A phenylalanine on one strand of the target, a YokE-like PH domain-containing protein from Actinomycetes, offered the binder an aromatic surface, with other hydrophobic side chains, glutamates and an arginine nearby. The binder was a 118-residue nanobody. All the structures and binding outcomes described here were computed, and none was measured.

Target sequence: MGVPGIPPYEVFATDTTLLCFDGRVLEVFGFNDTHRYHVRQEPRLEFDSGRRPRMSIVTGRDYRHTFSYDPHRLDGLRALADLLARSRPEPPSL

Starting nanobody: QGQLVESGGGLVQPGGSLRLSCADAGDTFRYNPMAWYRQAPGKERELVARIFPLGGTIYADFVKGRFTISRDNAKSTLYLQMNSLKPEDTAMYYCARYERGDSGKDYWGQGTRVTVSA

Here is the predicted structure of the unmutated complex.
């Protein structure tokens, strides 16, 4: 999936936030920062609709990184959520 | 040395235009996010614009539609078209290549100077 030299899956959350996943590392390019999550951290996407739609990258017990998304981009963001779910490492013993 | 070379800077009056270029000598140009940053004396380096391999772009708020980032993969060259220049745009402008992978590290050129003054 994440082959070096091949463009990864890319989707904008807003005009200034882009999410990129190469099968091994999820990158969130914000305006002033980049957040990186390896698949072993099992990043998940959560969506909160409302007057100001927000989404979060969630890992582990307590980590959450939250930012805005444009509702018209939601289909692409949900496709990324599904891809991340399919890319999670399997537990060794079930 | 030899990786990223910026050009096109210079002295221009307010309201003028410049086109910056950045030649990437590496062979992976089309696969990397590319960016322009700037740094005025005594200030921190700041993002001006970024362009992604599939053509998406991000601009700083201060750009307000005045600058356009673009790339030419055949020439391995990044561009910044700067219009309606203001004195506060005076800075060293740096080309940056974001290398994906384990560290997610930016590689920088030496910069080209832009001076906007009457």

Numbering runs sequentially along each chain, not by an antibody scheme. That phenylalanine, target Phe29, initially lay against binder Pro33 in CDR1, Phe52 in CDR2 and Tyr98 in CDR3. CDR3 also handled the polar side of the site, reaching the target's Glu10, Glu27 and Arg36. Each trial was made on the best design so far, the baseline.

The first trial set S103G against the starting design, and its predicted binding was superior. Ser103 in CDR3 had only grazed target Arg36, whereas the glycine made a backbone hydrogen bond to it. Glycine tolerates backbone angles that other residues resist, which may have helped the loop settle against the arginine. The substitution was kept.

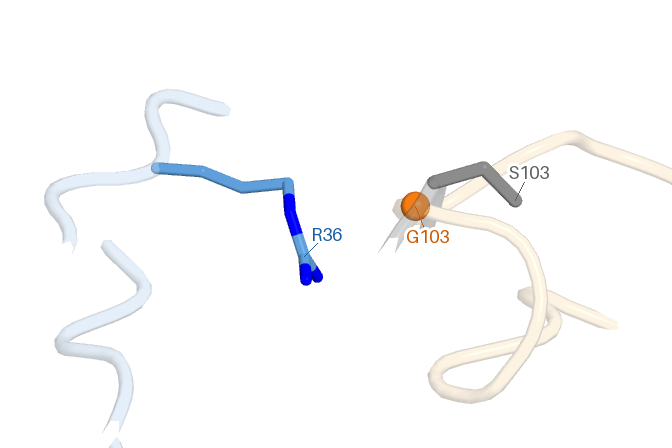
S103G beside target Arg36, with the old side chain in gray, the new one in orange and the target in blue. In every panel, a dashed line is a polar contact in that particular model; the text goes by what most predictions agree on, which may be fewer bonds.

After G56M and G103D together, the nanobody was predicted to bind far more loosely. Gly56 in CDR2 had lightly touched target Glu10 and Phe12, and Gly103 had held the bond to Arg36. The variant could not be placed reliably on the target. Either new side chain might have crowded the interface or strained its loop, and both were dropped.

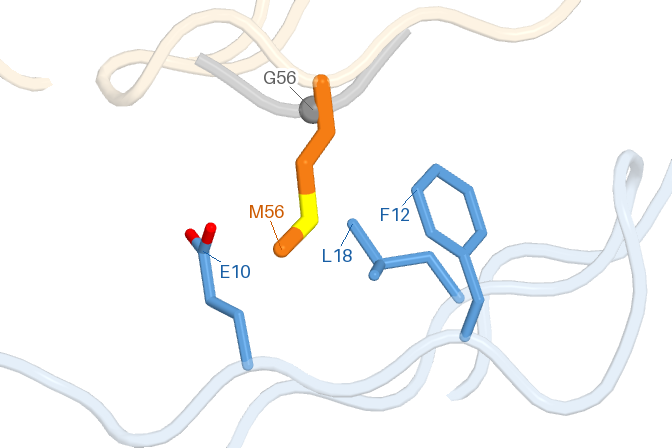
G56M with target Glu10, Phe12 and Leu18.

The computed result for G103Y with G104S was much poorer binding. Both CDR3 glycines had lain by target Arg36, the first hydrogen bonded and the second just in reach. No dependable complex emerged without them, perhaps because this stretch needed to stay small and flexible.

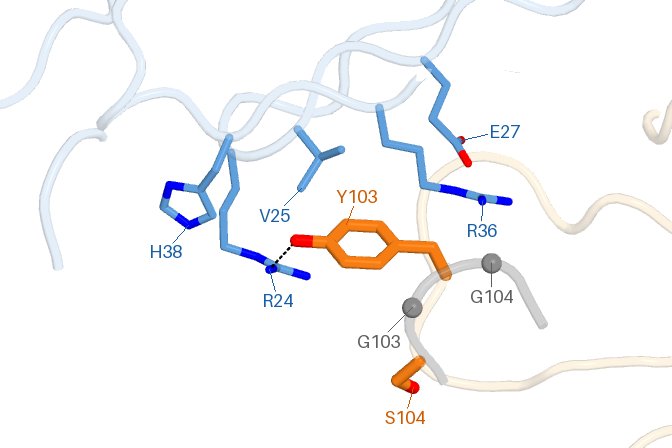
G103Y and G104S with target Arg24, Val25, Glu27, Arg36 and His38.

The variant carrying T57I and Y59I seemed, as modelled, to bind more strongly than the baseline. These CDR2 positions stayed peripheral, with 57 skimming target Phe12 and Asp15, and 59 skimming Phe31. Elsewhere, binder Arg50 gained packing against target Phe29. The isoleucines may have adjusted how CDR2 sat, but neither could be credited alone. Both joined the baseline.

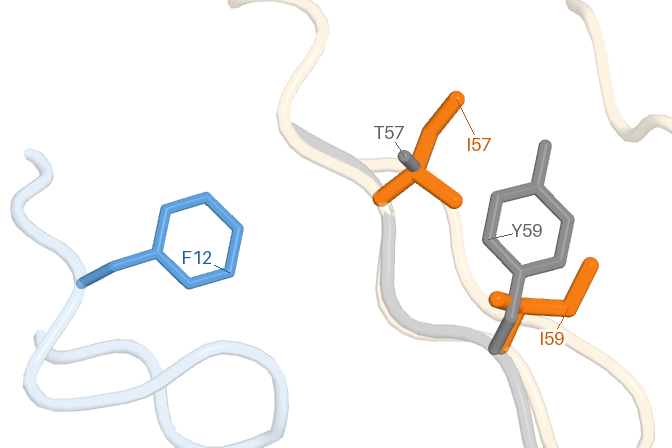
T57I and Y59I near target Phe12.

Relative to that baseline, Y98Q made a far poorer predicted binder. Tyr98 had hydrogen bonded to target Glu27 and Arg36 while resting against Glu27, Phe29 and Thr34. Glutamine can form hydrogen bonds too, but lacks the broad ring, and the variant found no convincing position on the target.

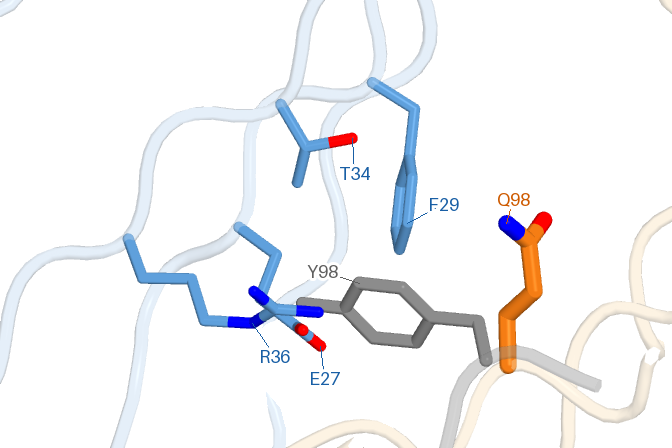
Y98Q among target Glu27, Phe29, Thr34 and Arg36.

When Y98R was compared with the same baseline, its computed binding was far inferior. Arginine could in principle pair with target Glu27, but it would also bring positive charge toward Arg36 and remove the ring from Phe29. The complex was too uncertain to show which of these happened.

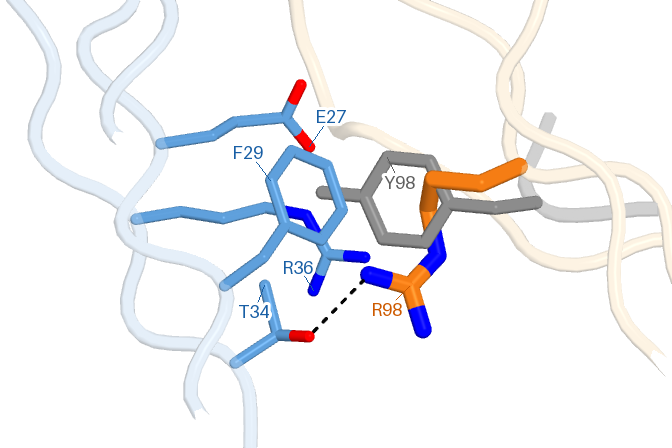
Y98R among target Glu27, Phe29, Thr34 and Arg36.

With P33W and G104E, binding was expected to be much looser. Compact Pro33 had sat against target Phe29, where tryptophan may have been too bulky. Gly104 had brushed Arg36, and offering that arginine an acid did not rescue the pair. No trustworthy arrangement was obtained, so the blame could not be divided.

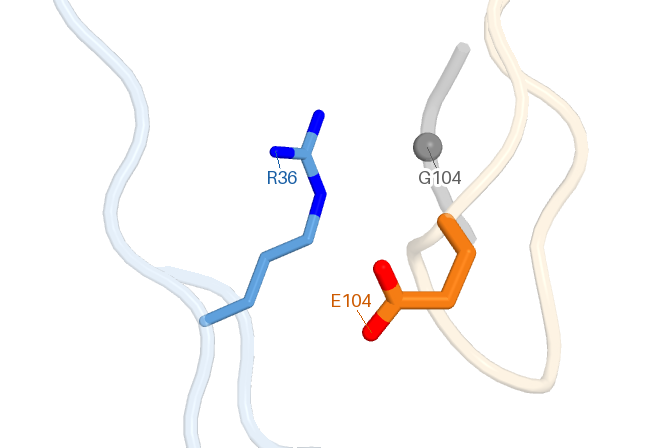
G104E beside target Arg36.

Combining F52L with Y98R gave much poorer predicted binding. Phe52 had covered target Leu18 and Phe29, so this trial removed its ring along with that of Tyr98, and the binding geometry became uncertain. Since Y98R had been very damaging alone, the result said little about the leucine.

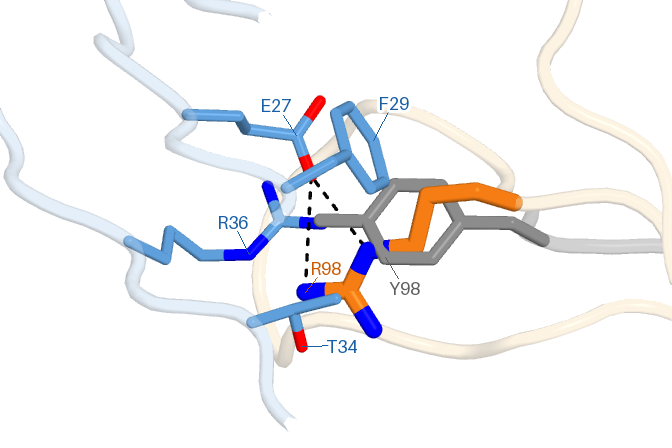
Y98R, from the paired substitution, with target Glu27, Phe29, Thr34 and Arg36.

R50F appeared in the prediction to bind far less strongly than the baseline. Arg50 in CDR2 had leaned on target Phe29, and although an aromatic partner was chemically plausible, the variant had no well-defined docking. The arginine's reach, flexibility or charge may have mattered more than added hydrophobicity.

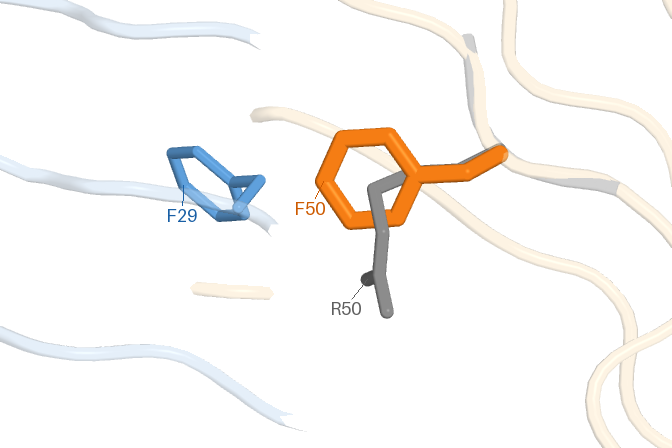
R50F near target Phe29, with the variant superimposed on the baseline's pose.

L54K and I58T together made the nanobody a far poorer binder in the model. In CDR2, Leu54 had packed against target Glu10, and Ile58 against Thr16 and Phe31. Lysine might have paired with the glutamate, but no reliable complex supported that. Making both side chains more polar probably cost useful packing at one position or both.

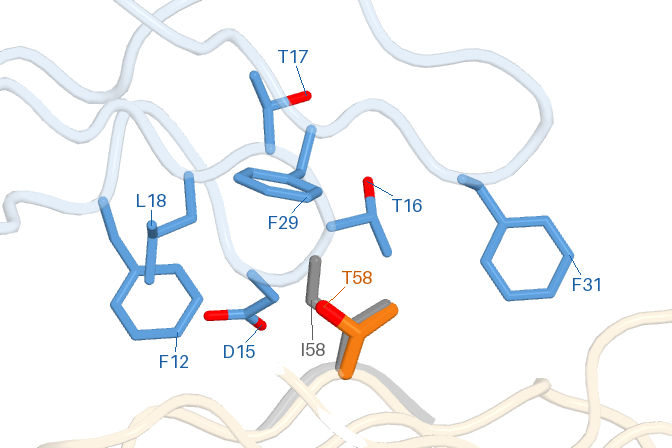
I58T superimposed on the baseline's pose, with target residues including Phe12, Thr16, Phe29 and Phe31.

F52L was then set against the baseline alone, and its predicted binding was far inferior. The phenylalanine's contacts with target Leu18 and Phe29 gave way to an unresolved interface. Leucine is also hydrophobic, which suggested that the ring's size or flat shape was what counted.

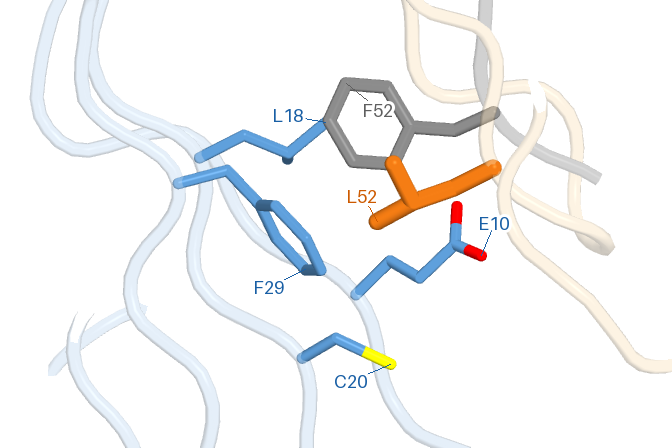
F52L with target Glu10, Leu18, Cys20 and Phe29.

After I59Y and G103S, both returns to starting residues, the nanobody was expected to bind far more loosely. Position 59 still only grazed target Phe31, but its neighbour Ile58 lost its packing there. Ser103 gave up the backbone hydrogen bond to target Arg36, and a new one from binder Gly101 apparently did not compensate.

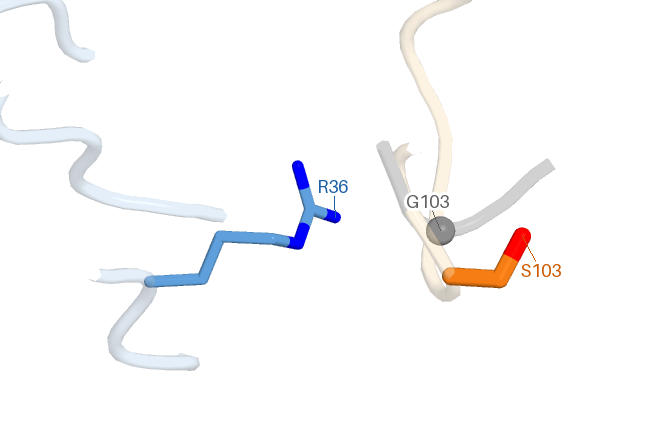
G103S beside target Arg36.

For R50F with G104E, the prediction was much poorer binding. Arg50 had rested on target Phe29 and Gly104 had just reached Arg36, but their replacements could not be located with confidence. R50F had done comparable harm alone, leaving the glutamate's own effect unknown.

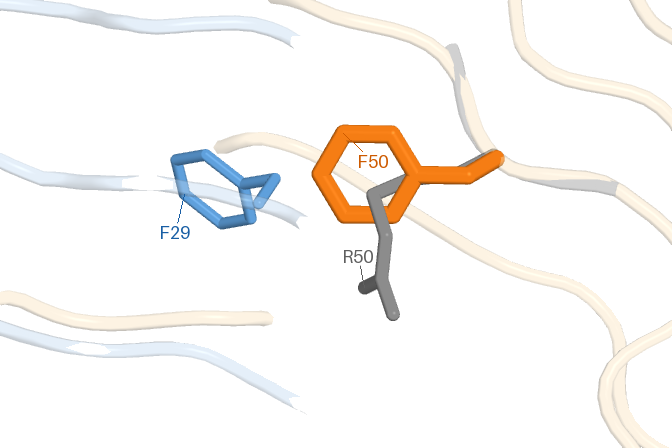
R50F beside target Phe29, with the double variant laid onto the baseline's pose.

The T28I and G103S variant seemed, by computation, to bind far less strongly. Position 28 in CDR1 made no steady target contact as either residue. Ser103 again lost the bond to target Arg36, and binder Arg50 came off Phe29. Binder Tyr31, Leu54 and Arg100 picked up packing on target Gly5, Pro7 and Pro8, respectively, suggesting a shifted fit that did not repay those losses.

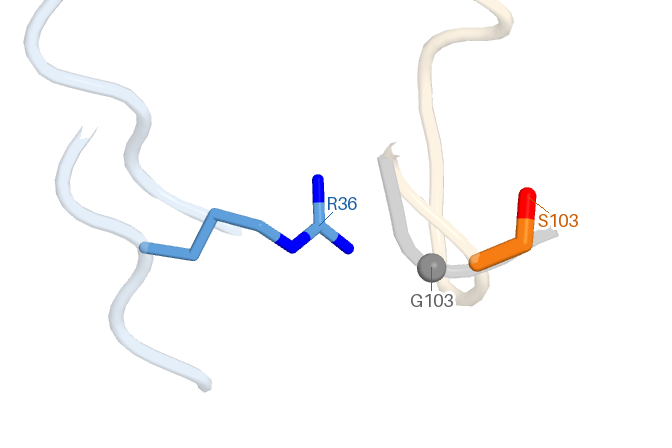
G103S, made alongside T28I, with target Arg36.

Relative to the baseline, R30S with E99D made a better predicted binder. Neither position 30 in CDR1 nor 99 in CDR3 touched the target consistently, before or after, so their own contacts did not explain the gain. Binder Tyr98 did acquire packing against target Arg36, possibly through a small change in loop shape. Both substitutions were carried forward.

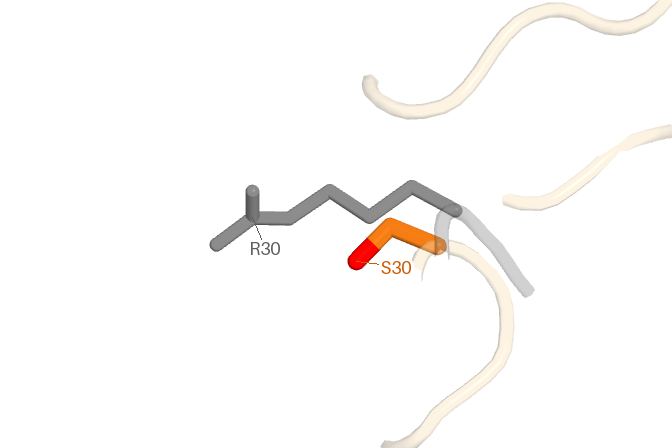
R30S, with no target residue close enough to be drawn.

I59Y and G103S were set against this new baseline, and their computed binding was inferior. Tyr59 lightly touched target Thr16 as well as Phe31, and binder Ile58 gained packing on Phe12. This time Ser103 kept the backbone bond to target Arg36. That might explain why the loss was milder than before, but it also showed that the bond alone did not account for the preference.

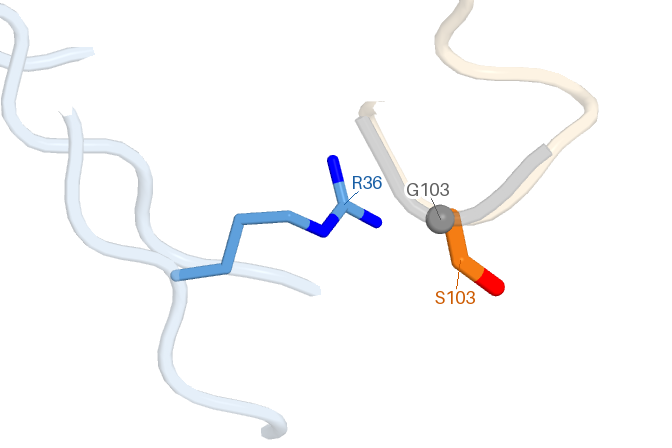
G103S and target Arg36 in the design carrying Ser30 and Asp99.

After F52L was repeated on the new baseline, predicted binding was far looser. Phe52 had by now been contacting target Cys20 as well as Leu18 and Phe29. Leucine retained the latter two but no longer reached Cys20, supporting the inference that the full ring was needed to fill this hydrophobic patch.

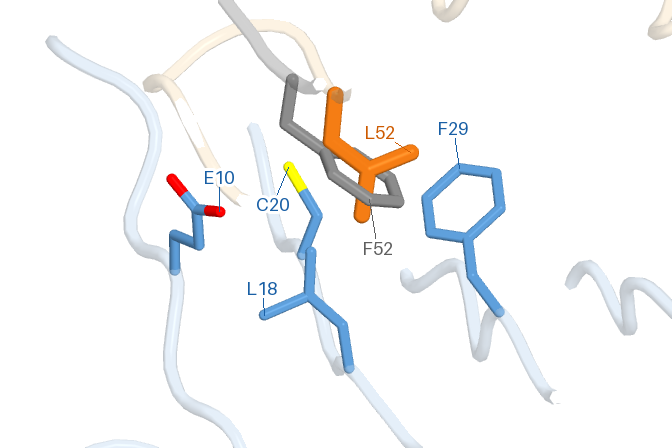
F52L among target Glu10, Leu18, Cys20 and Phe29.

The modelled result for P53I with Y98R was much poorer binding. Pro53 in CDR2 had hardly touched target Glu10, whereas isoleucine made a backbone hydrogen bond to it and packed against Pro8. Arg98 formed a salt bridge with target Glu27 and still lay on Phe29 and Thr34, but the tyrosine's bond and packing with Arg36 were replaced by a close approach of like charges. Binder Arg100 gained a backbone bond to Arg36, while Phe52 lost target Cys20 and Leu54 lost Pro8. Given the earlier trials, losing the tyrosine was the likeliest cause.

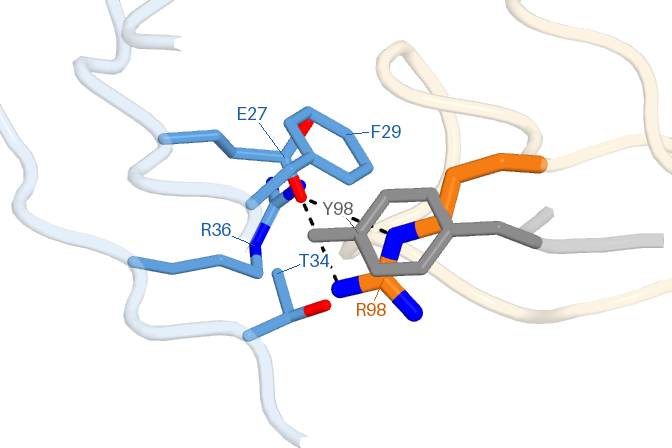
Y98R, made alongside P53I, with target Glu27, Phe29, Thr34 and Arg36.

The best design therefore carried R30S, T57I, Y59I, E99D and S103G. It was predicted to bind far better than the starting nanobody, with a confidently modelled interface.

Final nanobody: QGQLVESGGGLVQPGGSLRLSCADAGDTFSYNPMAWYRQAPGKERELVARIFPLGGIIIADFVKGRFTISRDNAKSTLYLQMNSLKPEDTAMYYCARYDRGDGGKDYWGQGTRVTVSA

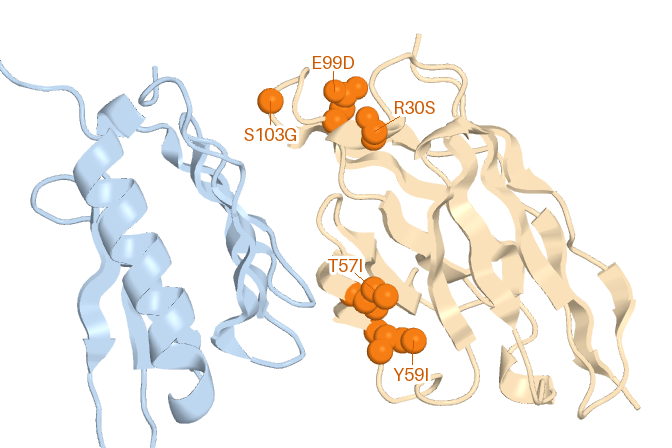
The whole final complex, with the target in pale blue, the binder in pale orange and the side chains that differ from the start as orange spheres.

The predictions favored a binder that covered the target's hydrophobic patch while satisfying Glu27 and Arg36 beside it. The clearest preferences on the binder were Tyr98, which combined ring packing with hydrogen bonds, Phe52 across target Leu18, Cys20 and Phe29, and Arg50 against Phe29. Nonpolar binder residues completed the cover, with Pro33 on target Phe29, Leu54 along Pro8 to Glu10, and Ile58 joining framework Leu47 and Ala60 around Phe31. On the polar side, binder Arg100 formed a salt bridge with target Glu27, and glycine was favored at 103, its backbone bonded to Arg36.

Further predicted gains came from the margins, through the Ile57 and Ile59 pair and the Ser30 and Asp99 pair. The predictions argued against removing the aromatic rings at 52 and 98, or putting phenylalanine at 50. Less certainly, because these were changed only in pairs, they also disfavored enlarging Pro33 or the glycines at 56 and 104, and making positions 54 and 58 polar.